# Nanobody substitutions against a DUF6883 protein

Our target is a DUF6883 domain-containing protein from Dolichospermum, possibly a single domain of it. The site lies where helices and loops meet a β-strand, and it mixes hydrophobic side chains with lysines and arginines.

The target sequence: YISVMTIPSNLVIQDAKITKYLLVYQPKSDKSGYLALAGYNLYNWEILKSDIIKAVEGSEIADVTPTGYGTQFTVKNQWHGPNGRLLRVITIWQQGQ

The starting binder, a 123-residue nanobody: QVQLVESGGGLVQAGGSLRLSCAASGSIDYIGRVGWYRQAPGKERELVAAITIAGRTDYADSVKGRFTISRDNAKNTVYLQMNSLKPEDTAVYYCNFRVETLFPDSSGDIDYWGKGTPVTVSS

Predicted starting complex, target first:
């Protein structure tokens, strides 16, 4: 039988990933438009950080991909943002060797 | 693991119209874009039209004013309305769903491709 793998409870997200990338308009691969539809912005960025960690911790791992630097874990989650809109989010987490 | 199935291709006279549909096996309401690429014999695959979750559209210059992309997230379907077709539009048309991860950045994008639907425009 295959054991279900879950994400550990001590995840780290650098604040700059949120405040300088996720919530800032990018000409390509813009994340901020989608997050804004759910009510996230630079004013409430700490709520986004908390919501991501809460959603991902303990989640079932959707995919495991070996890399040259260790292992990447893909997690799929959905939750309601501050304005009630449902978000569907995929995150990839790196675990070193 | 989203499967994409195209339909609506075929043979049409120049000046005619076709509507392509792409049905997804799962939700397309993610960060990213859905769109259509085409590949004519001996040519590289090129973008035809794309639409983001926020509704922004991009069109190849050669199809602007003639083609219209739209999406229905409730049906997990994307459409390409092709009007005023020309022989130069002859190609295999591929549906693409590019799902972006929240992180890492764009290098973690996941592309899903349909098998393609041939479109032939006769003069």

Numbering runs sequentially along each chain, without an antibody scheme. Every structure and outcome here comes from computation, with no measured affinities behind it. Each trial makes one substitution in the working design, the best binder so far.

Trial 1. We begin in CDR3 with L102V. The leucine sits among the target's L22, L35, I52 and T91, and its backbone hydrogen-bonds to that of target I90. Scoring places the variant far below the working design. No reliable pose emerges, so we can only infer that the shorter valine cannot fill this hydrophobic pocket.

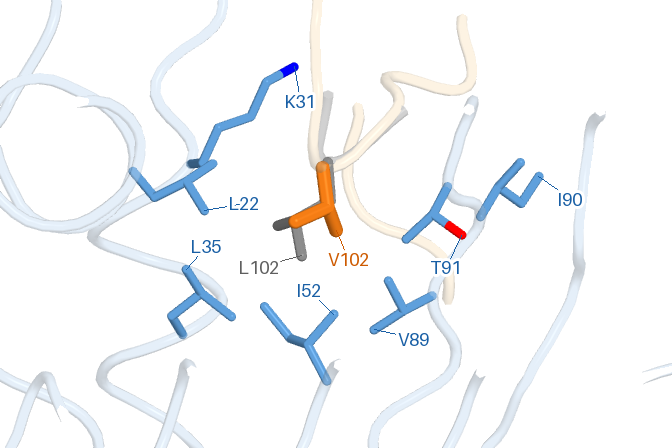
L102V near target L22, L35, I52 and T91, with the old side chain gray, the new one orange and target residues blue. Only one of the repeated predictions is pictured each time, with dashes for its possible hydrogen bonds; only those that persist from model to model count as bonds in the text.

Trial 2. D105K reverses the charge of a CDR3 residue that rests against target Y21. Our model suggests that recognition is essentially unaffected. The lysine only grazes target Q72 and I92, while contacts elsewhere are both gained and lost. Apparently a negative charge is not essential here.

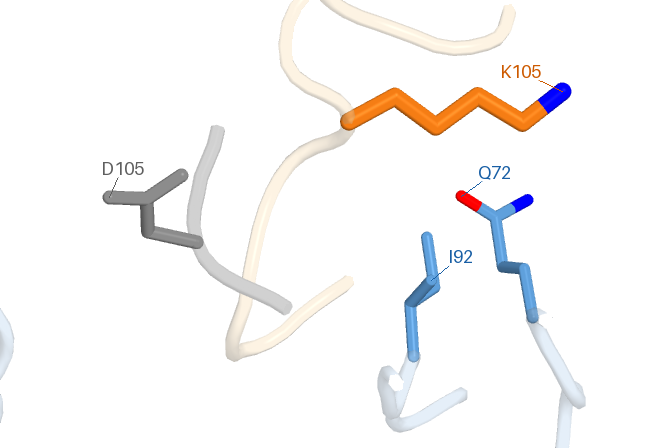
D105K with target Q72 and I92, the old binder overlaid on the new pose.

Trial 3. I31V shortens a CDR1 side chain lying against target K31 and Y34. With it, the binder likely ranks below the working design. Valine keeps no steady hold on the target, and despite some gains elsewhere, binder D29 loses its salt bridge to target R85. Isoleucine's extra reach probably helps seat the loop.

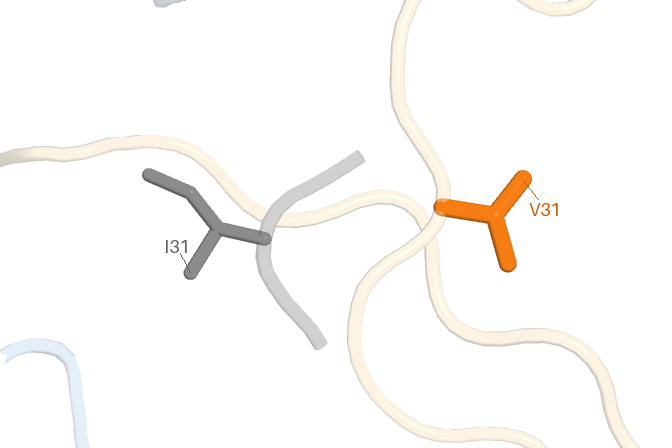
I31V, with the old binder overlaid on the new pose and no target residue close enough to draw.

Trial 4. A54V enlarges a CDR2 residue that has no consistent contact with the target. Introducing it is predicted to raise binding. Valine reaches target G33 and L37, plausibly covering nonpolar surface that alanine leaves open. We carry A54V into the working design.

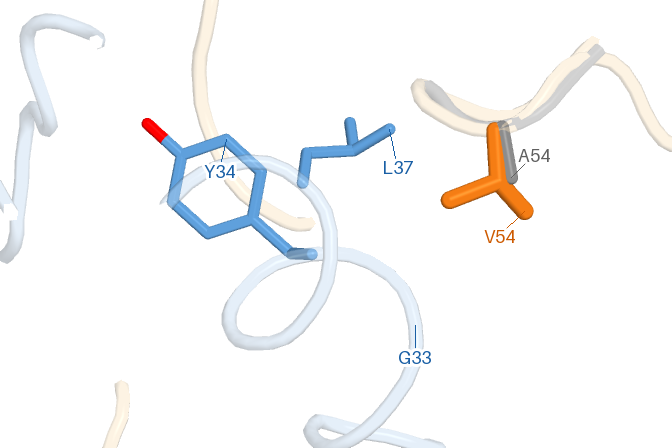
A54V beside target G33, Y34 and L37.

Trial 5. S106D adds a charge in CDR3, where serine just brushes target S29. Scoring puts it about level with the working design. Aspartate only skims target Y21, K28 and S29, suggesting a peripheral position that contributes little. We keep serine.

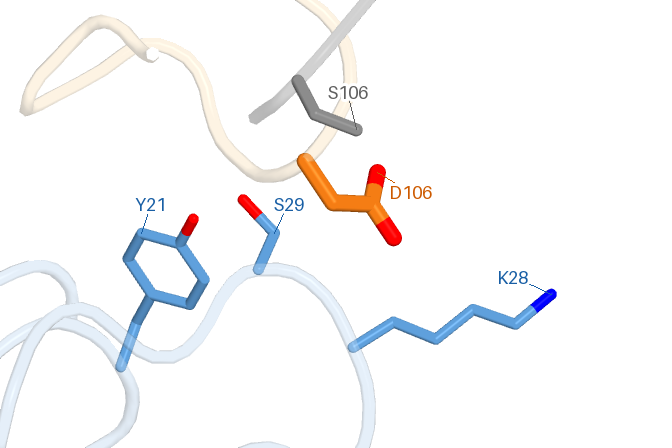
S106D near target Y21, K28 and S29.

Trial 6. Y30M replaces a CDR1 ring that lies against target R88 and I90. Our model suggests that this severely hinders recognition. It finds no trustworthy pose. Perhaps flexible methionine cannot replace the flat face that an aromatic ring offers an arginine.

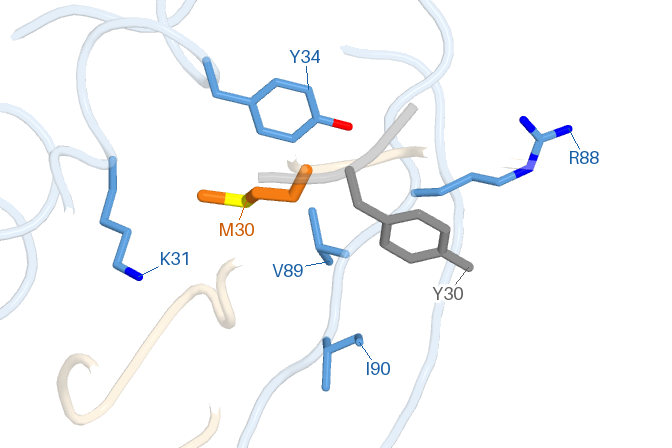
Y30M near target R88, V89 and I90.

Trial 7. L102K puts lysine where leucine meets target L22, L35, I52 and T91. With it, the binder likely ranks far below the working design. Again the complex cannot be modelled with confidence. Burying a charge is costly, and together with the valine result this suggests that the pocket needs both adequate size and hydrophobicity.

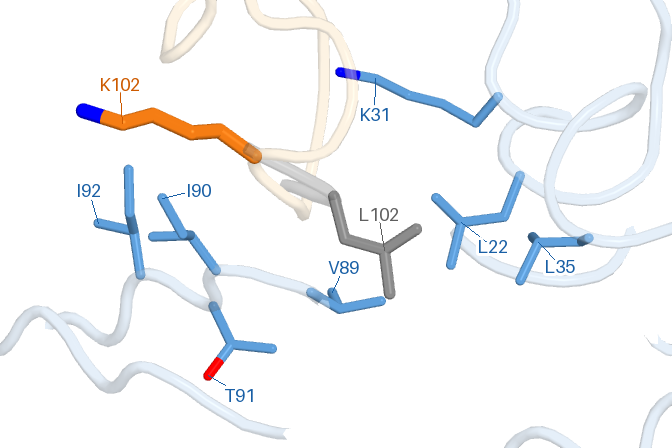
L102K near target L22, L35, I90 and T91.

Trial 8. Y30F removes the hydroxyl from the tyrosine contacting target R88 and I90. Introducing it is expected to leave binding largely intact. Phenylalanine still leans on R88, though the I90 contact drops away. Set beside methionine, this points to the ring as the important feature. Tyrosine stays.

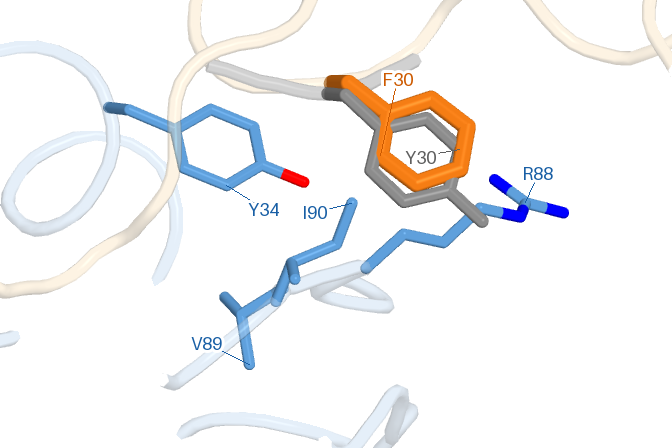
Y30F near target Y34, R88 and I90.

Trial 9. P104L replaces the CDR3 proline resting on target I92. Scoring drops the variant far below the working design. Leucine makes only glancing contact with target S29 and K31, and neighboring binder F103 loses its backbone hydrogen bond to target I92. Proline's rigidity probably holds the loop in shape for that bond.

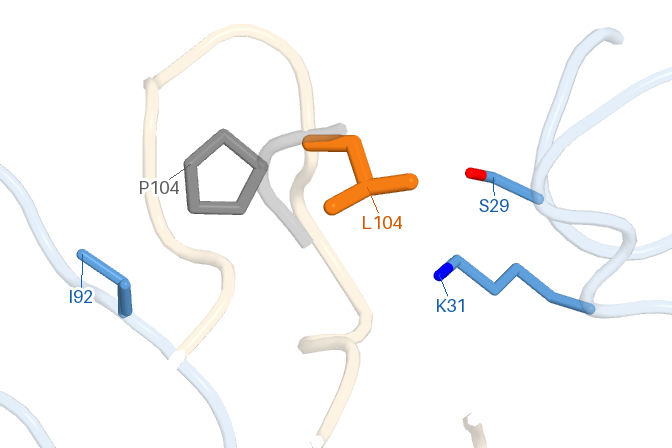
P104L with target S29, K31 and I92.

Trial 10. D105L puts a hydrophobic side chain in place of the aspartate against target Y21. Our model suggests a large loss of recognition. Leucine scarcely reaches target Q72, and binder F103 loses its backbone bond to target I92, while binder P104 also leaves I92. Since lysine is tolerated, this position may need a polar residue, of either charge, to preserve the loop's shape.

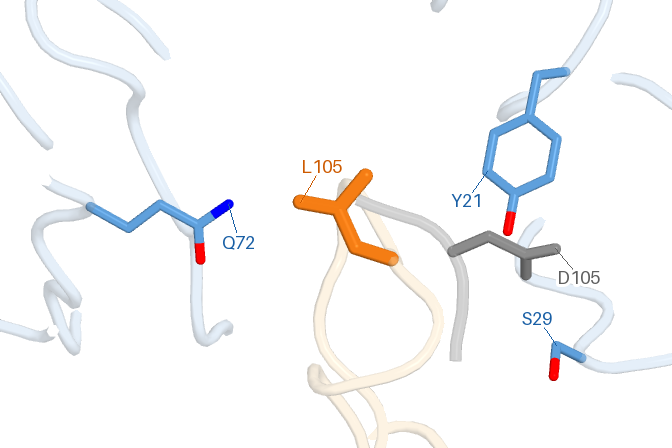
D105L with target Y21, S29 and Q72.

Trial 11. D29K reverses a CDR1 charge. The aspartate forms salt bridges with target R85 and R88, plus a backbone-mediated hydrogen bond to target Y34. With lysine, the binder likely ranks far below the working design. The new side chain lies against R88, bringing two positive charges together, and nearby contacts rearrange. Repulsion in place of attraction is the probable cause.

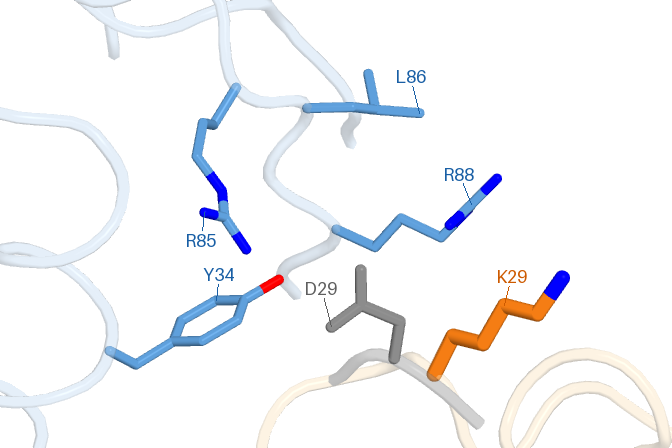
D29K near target Y34, R85 and R88.

Trial 12. V54W greatly enlarges the CDR2 valine touching target G33 and L37. Introducing it is predicted to lower binding. Tryptophan keeps both contacts and adds target Y34, but contacts shift elsewhere and binder D29 loses its salt bridge to target R85. The bulk may nudge the binder out of position, so valine seems a better fit than either alanine or tryptophan.

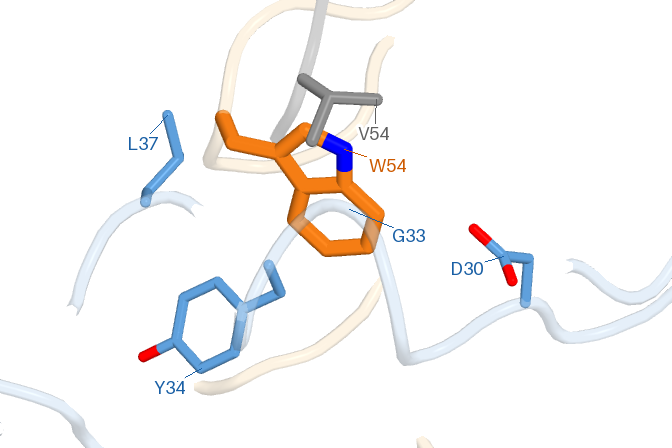
V54W beside target G33, Y34 and L37.

Trial 13. V99Q changes a CDR3 residue that makes only marginal contact with target I90. Scoring places it above the working design. Glutamine settles against I90, perhaps because its longer side chain spans the gap while its amide remains comfortable in water. V99Q joins A54V in the working design.

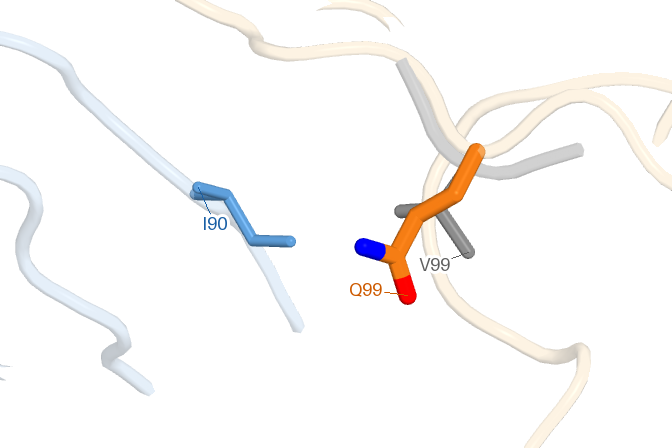
V99Q beside target I90.

Trial 14. F103M replaces a CDR3 ring nestled among target I13, K17, L22, T91 and W93, at a residue whose backbone bonds to that of target I92. Our model suggests that recognition suffers greatly. Methionine abandons those neighbors and merely rests on I92, while its backbone now bonds to target Y21. Binder P104 also moves from I92 to Y21. The ring probably anchors this whole stretch.

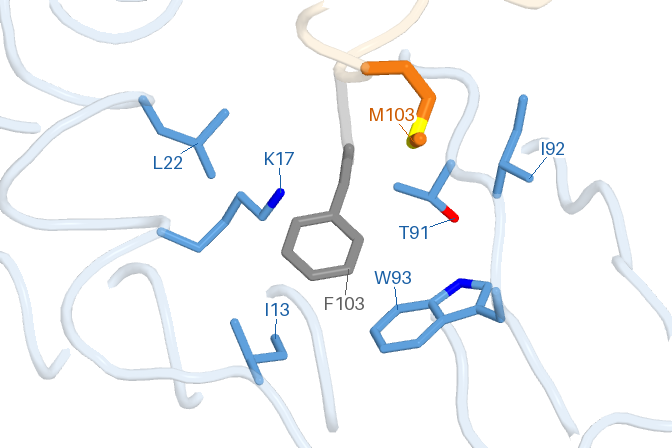
F103M with target I13, K17, L22, T91, I92 and W93.

Trial 15. I53V trims a CDR2 side chain lying against target Y34. With it, the binder likely ranks below the working design. Valine still touches Y34, so the contacts alone do not explain the loss. It may simply cover less of the ring.

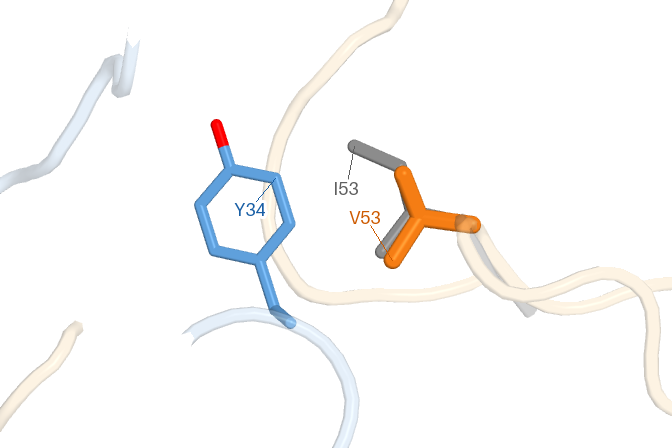
I53V beside target Y34.

Trial 16. S27D places an acid in CDR1, where serine now hydrogen-bonds to target R88. Introducing it is predicted to lower binding sharply. Aspartate instead forms a salt bridge with target K76, and binder D29 loses its backbone hydrogen bond to target Y34. The new pairing may draw the loop away from a better arrangement.

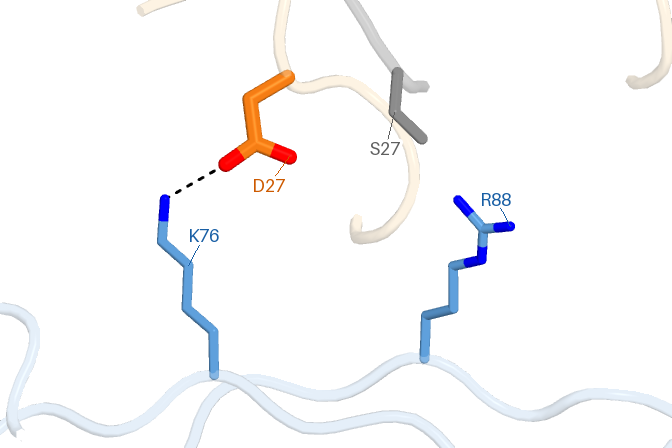
S27D with target K76 and R88.

The best design overall carries A54V and V99Q. It is predicted to bind far better than the start, although its modelled interface is only moderately confident.

The final sequence: QVQLVESGGGLVQAGGSLRLSCAASGSIDYIGRVGWYRQAPGKERELVAAITIVGRTDYADSVKGRFTISRDNAKNTVYLQMNSLKPEDTAVYYCNFRQETLFPDSSGDIDYWGKGTPVTVSS

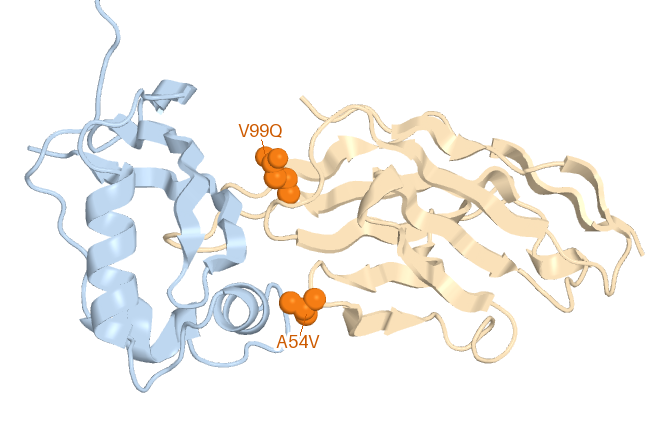
The whole final complex, with the target pale blue, the binder pale orange and the side chains that differ from the start as orange spheres.

So what does this target want? The predictions favor a CDR3 whose backbone pairs with target I90 and I92, with leucine at binder position 102 and an aromatic ring at 103 filling the adjoining hydrophobic pockets. Proline at 104 and a polar residue at 105 appear to support that arrangement, while 106 accepts serine or aspartate.

In CDR1, they favor serine at 27, an acid at 29 and an aromatic ring at 30, all meeting target R88. Around target Y34, isoleucine is preferred to valine at binder positions 31 and 53. The predicted gains come from modestly extending side chains that fall short: valine at 54 toward target G33 and L37, and glutamine at 99 toward target I90.

The predictions argue against shrinking or charging binder position 102, trading either aromatic anchor for methionine, putting leucine at 104 or 105, or crowding 54. They also disfavor a positive charge at 29, and an acid at 27, even though it gains a salt bridge.